The target is the flagellar secretion chaperone FliS from Gammaproteobacteria.

Target sequence: MYQSGASQYQKVNVTSEVLDADPHRLIQLLMEAALTRMAQAKGAIQRKDMQEKASLLGRVNEIIQTLKSSLDHTQGGELAGNLDRLYDYMIRRILEASGQNSTDMIDEVMGLMLEVKTGWDGIRQEYLESVHGTRPETDESASGRLSSSVSA

Starting minibinder sequence: DEDEDEEEDEDDDEDDEEEKKFARYIPRSIMFAVGGEDDDEDGEEKRRQMRLLFLRAMMKKDSGEELRKLALKLLVLDDGEDEEEELEEELQ

Backbone model:
């Protein structure tokens, strides 16, 4: 049997992307994979492929557990606790969806995940500033302070 | 022997509905902080503080290598433990 070089090349390319990703990108990749696997699980339910459904949704819950374990309850305060509770709800809901073969419940979790991911995507600039230091924004800051002092 | 033990079963359904409302609230709050615009400077600063809190909440400062290990396991290894074992050995 052929093992095509393209198949091995694709594994190497995905591996390289994960190895080079910063932590913010790693979380993006995890959320993207969960969304993709939930979409695939809906298709598996429609085809009545219950083994594929269980495998996909199990991986989704492993991804959500990883996101949950990454939360910083010390620095994230109440928001981290609220996110923890949200992730617990999503895990439970995915198990219910699997047991009931409910694509509507999968859609619900996909919507929640997409909203969190959209927020996470939207703070990439804040992440970059936190790890690389503050960009020099002296022109705007100096202008703003001077304008505020004089804007009388 | 009046068994006050609660064969009443409706409370579980109400708990699920409350959890569903809670689950919708958190993403909406995050989206408001990220998507806000055209507010005055006080509103912009509050949204900026929420974005920074969200950043800090979502990931521990030093979790990058553990996160990378788990991401490799979950995103590269679709099936088969043989592939997972082989990948881990090469990452030593």
């Amino acid at each position: 049997m052929y093992q095509s070089g393209a198949s091995q090349y694709q594994k190497v390319n995905v591996t390289s992307e994960v190895l080079d990703a910063d932590p913010h990108r790693l979380i993006q990749l995890l959320m993207e994979a969960a969304l993709t696997r939930m979409a695939q699980a809906k298709g598996a339910i429609q085809r009545k492929d219950m083994q594929e459904k269980a495998s996909l949704l199990g991986r989704v819950n492993e991804i959500i557990q990883t996101l949950k374990s990454s939360l910083d309850h010390t620095q994230g305060g109440e928001l981290a606790g609220n996110l923890d509770r949200l992730y617990d709800y999503m895990i439970r809901r995915i198990l219910e969806a699997s047991g009931q073969n409910s694509t509507d419940m999968i859609d619900e979790v996909m919507g929640l995940m997409l909203e969190v991911k959209t927020g996470w995507d939207g703070i990439r600039q804040e992440y970059l500033e936190s790890v690389h230091g503050t960009r020099p924004e002296t022109d705007e800051s100096a202008s703003g302070r001077l304008s505020s002092s004089v804007s009388a | 022997d009046e068994d006050e033990d609660e064969e009443e079963d409706e409370d579980d359904d109400e708990d699920d509905e409350e959890e569903k409302k809670f689950a919708r609230y958190i993403p909406r709050s995050i989206m408001f902080a990220v998507g806000g615009e055209d507010d005055d400077e006080d509103g912009e600063e509050k949204r900026r503080q929420m974005r920074l809190l969200f950043l800090r909440a979502m990931m521990k400062k030093d979790s990058g290598e553990e996160l990378r290990k788990l991401a490799l396991k979950l995103l590269v290894l679709d099936d088969g433990e043989d592939e997972e074992e082989e990948l881990e050995e090469e990452l030593q």

Every structure and every verdict on binding here comes from computation, and none has been measured.

The first trial applies Met31Ser/Leu53Ile to the starting design, which serves as the template. Met31, in the binder's first helix, rests against target Glu115 and Thr118, while Leu53, in the second, meets target Gly76 and Leu79. The change is predicted to be neutral for binding, and the template stays. Serine only grazes Glu115, and isoleucine keeps Leu79 but leaves Gly76. Since both positions give up packing at no apparent cost, neither is likely to be an anchor.

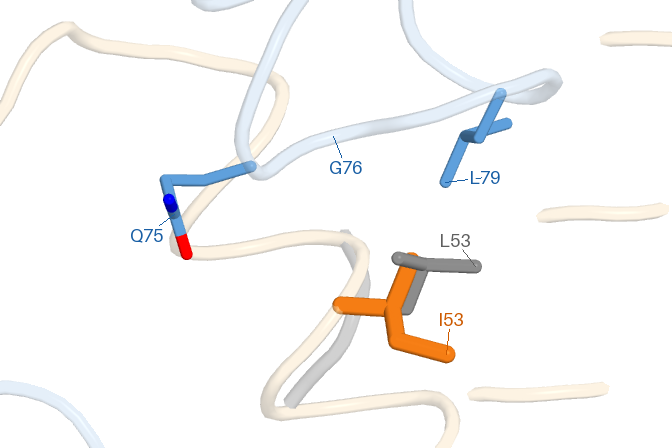
Leu53Ile beside target Gln75, Gly76 and Leu79, with the old side chain gray, the new one orange and target residues blue. These views use one predicted model apiece and draw its polar contacts as dashes; a bond that most other predictions lack is treated as absent in the text.

Next comes Lys20Val/Arg51Lys. Lys20, in the first helix, sits near the like charge of target Arg93. Arg51, in the second, lies against target Ile123 and Glu126 and forms a salt bridge with the latter. This form of the binder is expected to grip the target about as tightly, so the template is unchanged. Lysine reproduces the arginine's packing and salt bridge, suggesting that either long, positive side chain will serve. Valine removes a possible repulsion but finds no lasting partner on the target.

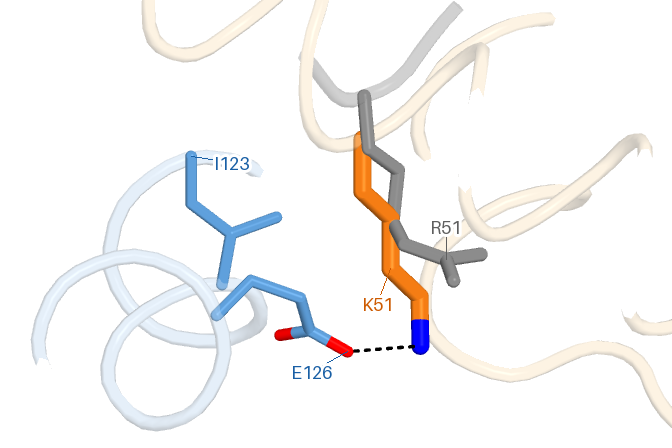
Arg51Lys with target Ile123 and Glu126.

The third trial is Pro27Ala/Met59Tyr. Pro27, within the first helix, touches target Leu86 and Glu115. Met59, in the loop between the second and third helices, lies among target Pro23, Ile27, Trp120 and Tyr127. With these edits, the model suggests, the binder may well bind more avidly, and this design becomes the template. Ala27 now meets Leu112 and Glu115, while Tyr59 keeps Pro23, Ile27 and Trp120. Alanine restores the backbone hydrogen-bond donor that proline lacks and may steady the helix, and a tyrosine ring plausibly suits the nonpolar, partly aromatic patch. Because the edits arrive together, the credit cannot be divided.

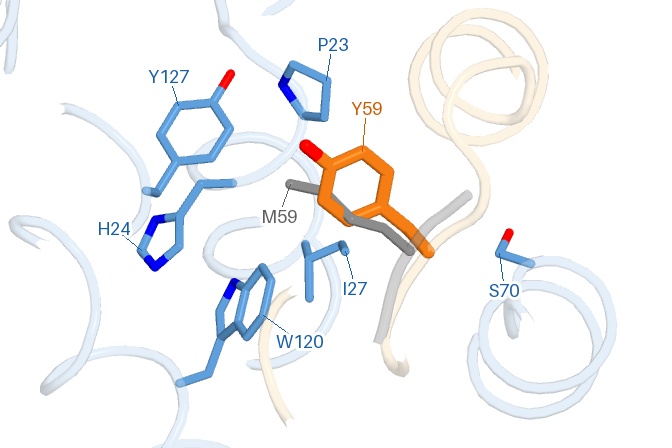
Met59Tyr among target Pro23, His24, Ile27, Ser70, Trp120 and Tyr127.

Glu19Asn/Lys60Glu alters two charges. In the template's first helix, Glu19 pairs with target Arg85 and leans on Tyr89. Lys60, in the loop, hydrogen-bonds to the backbone of target Ser69, makes a backbone-to-backbone bond with Ser70, and touches Ser70, Leu71 and Asp72. Predicted binding deteriorates, and both edits are dropped. Asn19 keeps Tyr89 but cannot form a salt bridge. Glu60 retains the Ser70 backbone bond, which needs no particular side chain, but loses the bond to Ser69 and puts an acid against Asp72. Either edit could be responsible.

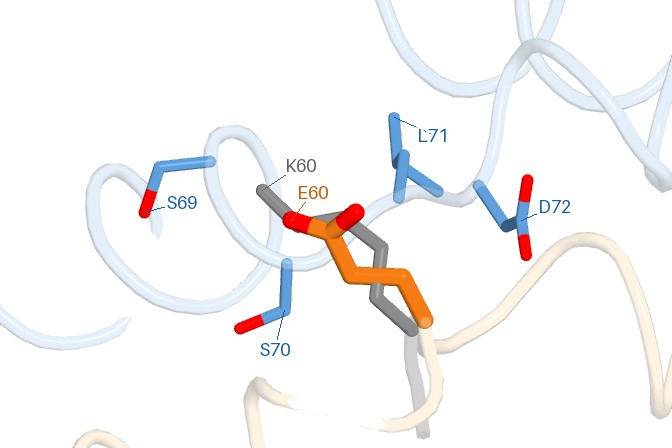
Lys60Glu alongside target Ser69, Ser70, Leu71 and Asp72.

Arg68Ile/Lys73Ile acts on the binder's third helix. Arg68 hydrogen-bonds to the backbone of target Val18, Leu19 and Ala21 and lies against Val18, Leu19 and Leu26, while Lys73 forms a salt bridge with target Glu62. In the presence of these edits, modelled binding appears diminished, and the template stands. The binder shifts on the target, bringing Ile68 against Leu26, Ile27, Leu30 and Ser70, and Ile73 against Val18 and Leu19. Isoleucine's side chain offers neither hydrogen bonds nor charge, so the lost polar contacts may have been holding the helix in register.

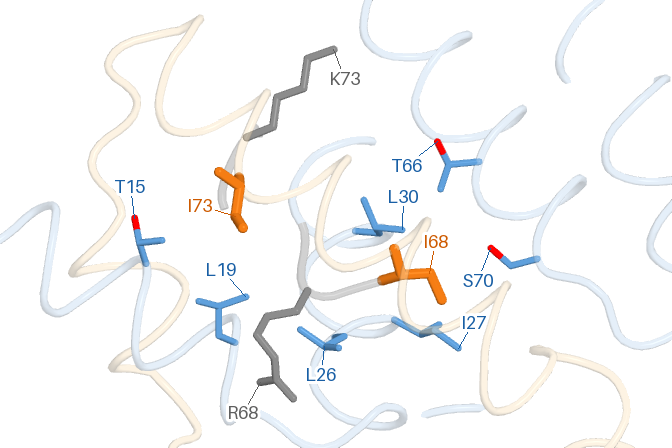
Arg68Ile/Lys73Ile near target Thr15, Leu19, Leu26, Ile27, Leu30, Thr66 and Ser70, with the old binder overlaid on the new pose.

Arg68Lys/Leu72Tyr again replaces the arginine that bonds to the target's backbone, along with Leu72, which covers target Val18 and Leu19 one helical turn away. The change is computed to be neutral for binding and is not carried forward. Lys68 still bonds to the backbone of Leu19 and Ala21, and Tyr72 covers the same residues as leucine. Position 68 therefore seems to need a long hydrogen-bond donor, though not necessarily arginine, and position 72 has room for a ring.

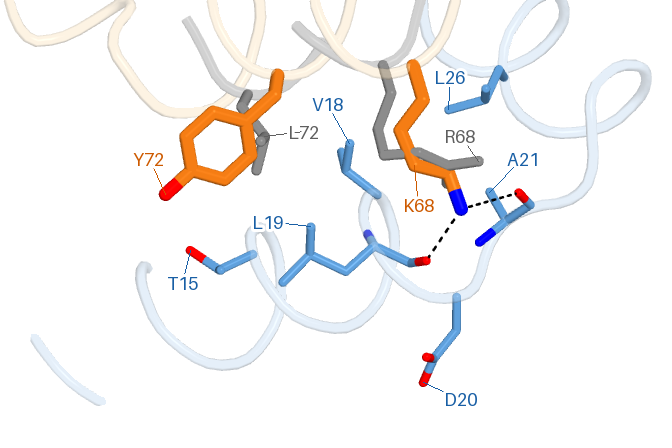
Arg68Lys/Leu72Tyr with target Thr15, Val18, Leu19, Asp20, Ala21 and Leu26.

In Leu53Ala/Glu65Tyr, the leucine being replaced touches target Gly76 and Leu79, whereas Glu65, in the third helix, has no persistent contact with the target. This form of the binder is predicted to grip the target more tightly and becomes the new template. Ala53 merely brushes Leu79, and Tyr65 stays clear of the target, so their own contacts do not explain the gain. Nearby, binder Phe54 reaches target Val116, Leu55 reaches Glu126, and Tyr59 reaches Tyr127. The second helix and its loop may be seating better, though either edit could be the cause.

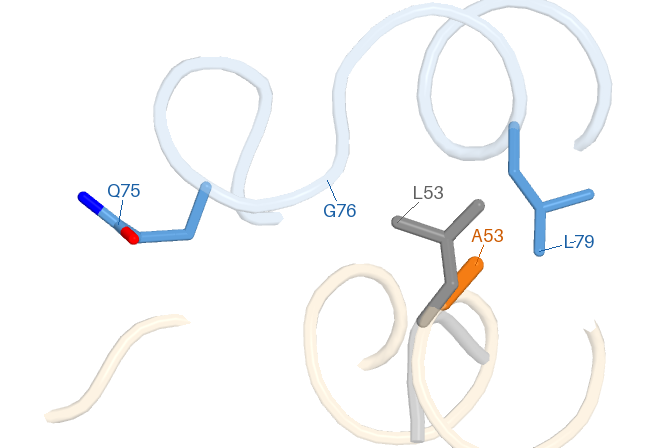
Leu53Ala beside target Gln75, Gly76 and Leu79.

Phe22Trp/Met31Arg returns to the first helix, where Phe22 lies against target Asn82 and Arg85, and Met31 against target Glu115 and Thr118. With these edits, the binder is modelled to bind much as before, and the template is retained. Trp22 stays on Arg85 and exchanges Asn82 for Leu86. Arg31 keeps methionine's packing and adds a salt bridge to Glu115, although binder Arg28 loses its backbone hydrogen bond to that same residue. A new salt bridge need not bring a net gain, perhaps because charged groups give up favorable contacts with water to form it.

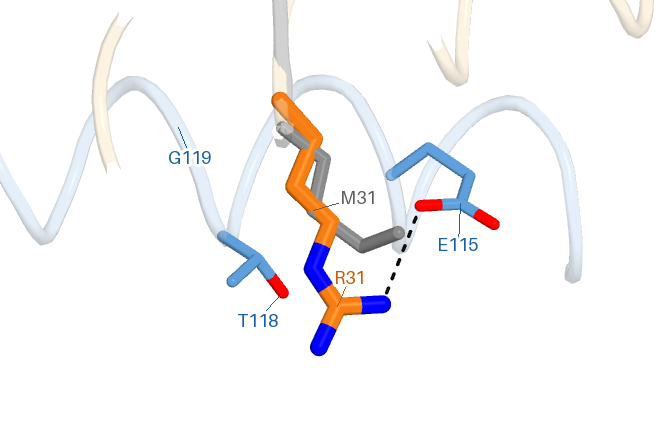
Met31Arg with target Glu115, Thr118 and Gly119.

Met31Arg/Arg68Leu combines the same replacement over target Glu115 and Thr118 with removal of the arginine bonded to the backbone of target Val18, Leu19 and Ala21. Computed binding deteriorates, and the pair is set aside. The pose moves, leaving Arg31 with little contact and placing Leu68 against Leu26, Ile27, Leu30 and Ser70, just where isoleucine went. Since Arg31 is tolerated in the previous trial, the leucine is the likelier cause. Nonpolar packing at position 68 apparently cannot replace the hydrogen bonds.

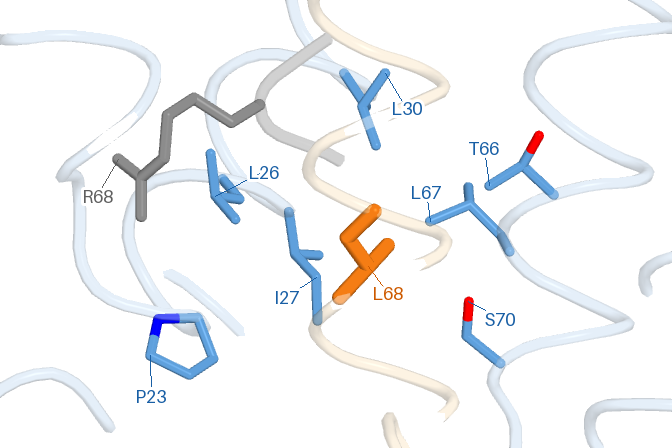
Arg68Leu near target Pro23, Leu26, Ile27, Leu30, Thr66, Leu67 and Ser70, with the old binder overlaid on the new pose.

Ser63Gly/Leu74Met edits both ends of the third helix's contact area. Ser63 touches target Ser70, while Leu74 lies against target Arg59 and Ile63 and hydrogen-bonds through its backbone to Arg37. In the presence of these edits, predicted binding appears unaffected, so the template remains. Gly63 nearly lets go of Ser70. Met74 keeps leucine's contacts and adds packing against Arg37 and Glu62, but spreading a flexible side chain over these charged residues seems to bring little.

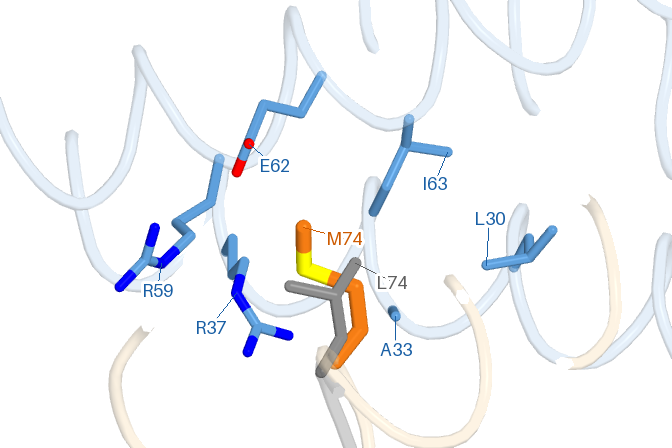
Leu74Met among target Leu30, Ala33, Arg37, Arg59, Glu62 and Ile63.

Phe22Ile/Lys60Glu replaces the ring resting on target Asn82 and Arg85, and the loop lysine that bonds to target Ser69 and Ser70 beside Asp72. The change is predicted to hurt binding and is discarded. Ile22 hardly reaches Arg85. Glu60 again loses the Ser69 bond and sits close to the like charge of Asp72. Two setbacks sharing Lys60Glu suggest that an acid is unwelcome here, although it never appears alone and the loss of the ring may contribute.

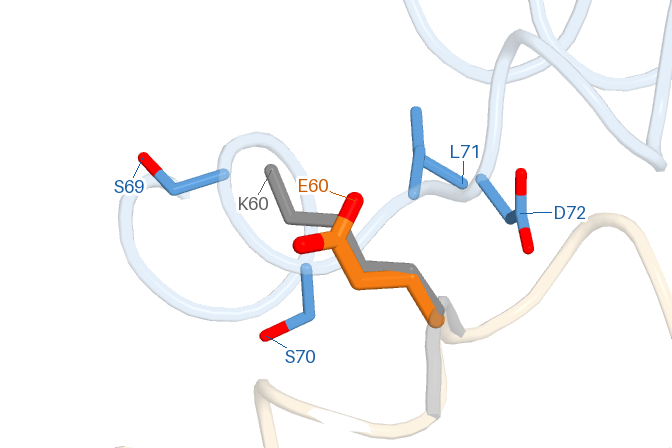
Lys60Glu next to target Ser69, Ser70, Leu71 and Asp72.

Glu19Asp/Leu74Val shortens two side chains. Glu19 contacts target Arg85 and Tyr89, and Leu74 contacts target Arg37, Arg59 and Ile63. This form of the binder is expected to grip the target about as tightly, leaving the template in place. Asp19 keeps Tyr89 and moves its salt bridge to Arg92, so an acid here can use either arginine. Val74 loses Arg59 but keeps Ile63 and the backbone bond to Arg37. Together with the methionine result, this suggests that size matters little at position 74.

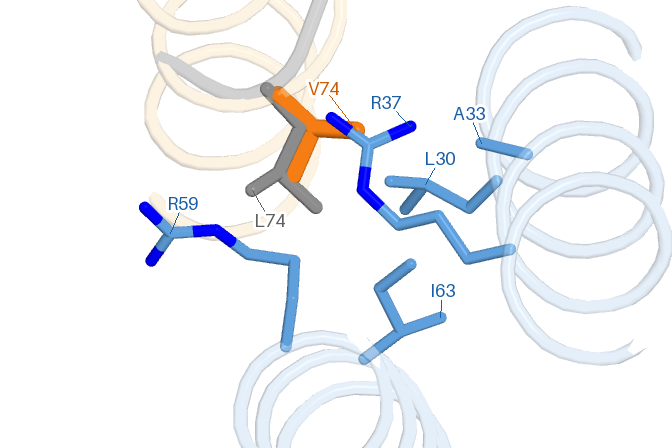
Leu74Val among target Leu30, Ala33, Arg37, Arg59 and Ile63.

In Ala23Lys/Leu72Pro, the first helix's Ala23 starts out tucked against target Tyr89 and Leu112, and Leu72 against target Val18 and Leu19. With these edits, the binder is predicted to bind far less avidly, and neither is kept. Lys23 makes no stable contact, binder Ala27 loses Leu112, and binder Glu19 loses its salt bridge to Arg85. A long, charged side chain probably cannot fit where alanine did. Pro72 touches only Val18 and may also distort the third helix, so both edits are suspects.

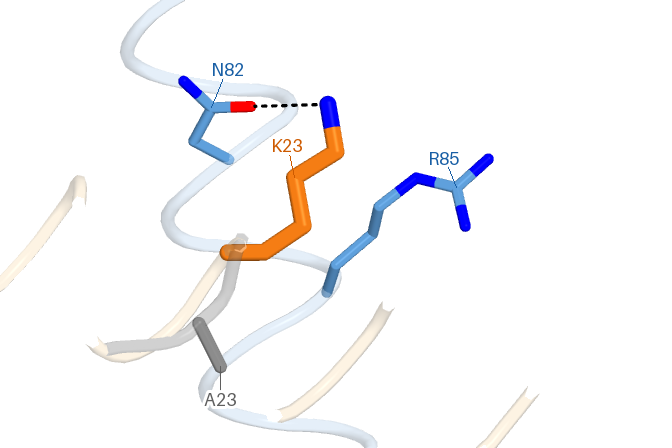
Ala23Lys with target Asn82 and Arg85, with the old binder overlaid on the new pose.

Ala57Glu/Arg68Glu introduces two acids. Ala57, at the end of the second helix, nestles against target Gly76, Leu79 and Ala80 and shares a backbone hydrogen bond with Asp72. Arg68 holds the backbone of target Val18, Leu19 and Ala21. Modelled binding deteriorates, and the template is kept. Glu57 preserves the Asp72 bond and adds others to the backbone of Leu79 and Ala80, but binder Phe54 loses Leu83 and Val116, and Leu55 loses Trp120. Glu68 touches only Leu26, as a carboxylate cannot donate hydrogen bonds to backbone carbonyls. That loss fits the other results at position 68, though the loosened second helix may matter too.

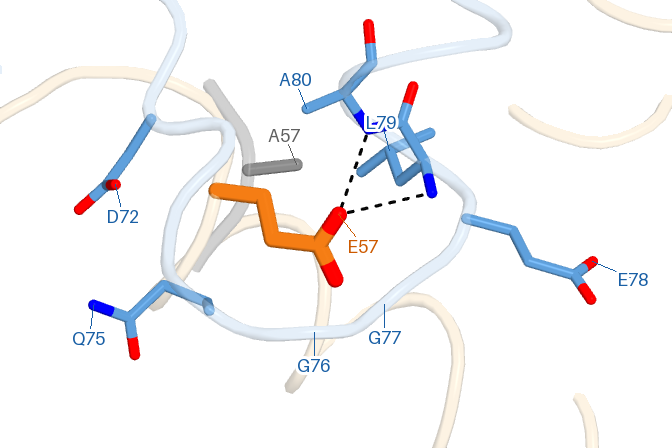
Ala57Glu among target Asp72, Gln75, Gly76, Gly77, Glu78, Leu79 and Ala80.

Leu55Ala/Leu72Glu replaces two leucines. Leu55, in the second helix, spans target Trp120, Ile123, Glu126 and Tyr127, and Leu72 covers target Val18 and Leu19. In the presence of these edits, computed binding appears diminished, and they are not adopted. Ala55 only skims Trp120 and Ile123, and Glu72 scarcely meets Val18. Both edits uncover nonpolar target surface, a likely cost that cannot be assigned to one of them.

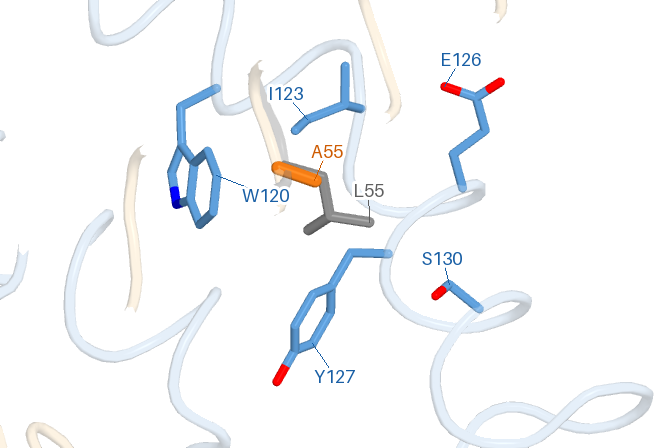
Leu55Ala facing target Trp120, Ile123, Glu126, Tyr127 and Ser130.

Ala23Arg/Leu55Val changes the alanine against target Tyr89 and Leu112, and the leucine spanning target Trp120, Ile123, Glu126 and Tyr127. The change is predicted to hurt binding severely, and the template holds. Arg23 touches Tyr89 but not Leu112, which binder Ala27 also loses. Val55 falls short of Trp120 while keeping its other partners. Both of the large setbacks put a long, positive side chain at position 23, which points to crowding there, perhaps worsened by the target's nearby arginines. The shorter residue at position 55 may add to the damage.

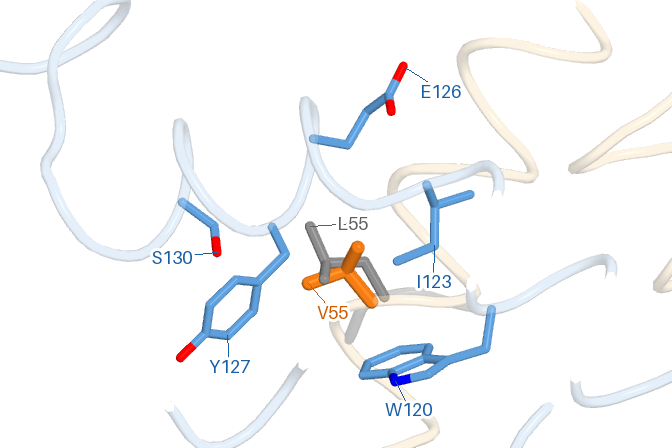
Leu55Val facing target Trp120, Ile123, Glu126, Tyr127 and Ser130.

The best design overall is the template from the seventh trial, carrying Pro27Ala/Leu53Ala/Met59Tyr/Glu65Tyr. It is predicted to bind far better than the starting design, with a confidently modelled interface.

Final sequence: DEDEDEEEDEDDDEDDEEEKKFARYIARSIMFAVGGEDDDEDGEEKRRQMRLAFLRAMYKKDSGYELRKLALKLLVLDDGEDEEEELEEELQ

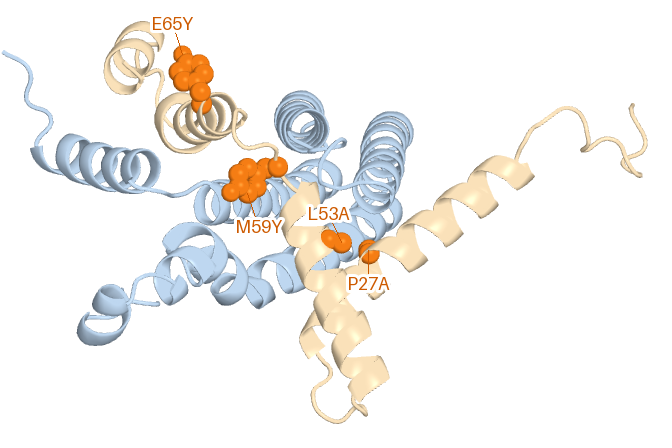
The final complex, with the target pale blue, the binder pale orange and side chains that differ from the start as orange spheres.

For this target, the predictions favor a nonpolar center held in place by hydrogen bonds to the target's backbone. Binder Phe54, Leu55, Met58 and Tyr59 gather around target Trp120, and Leu67 and Leu70 cover target Leu30, although of these only positions 55 and 59 are varied. Leucine is favored over smaller residues at 55, and leucine or tyrosine over glutamate or proline at 72. Position 68 is best served by arginine or lysine reaching the backbone of target Leu19 and Ala21, position 60 by lysine beside target Ser69 and Asp72, and positions 23 and 57 by alanine. Alanine at 27 with tyrosine at 59, and alanine at 53 with tyrosine at 65, are favored as pairs.

The edges appear more forgiving, accepting either acid at binder position 19, either base at 51, phenylalanine or tryptophan at 22, and varied side chains at 31 and 74. Bearing in mind that every edit comes with a partner, the predictions argue most strongly against a long, positive residue at 23, followed by a nonpolar or acidic residue at 68, an acid at 60, and the loss of nonpolar cover at 55 and 72.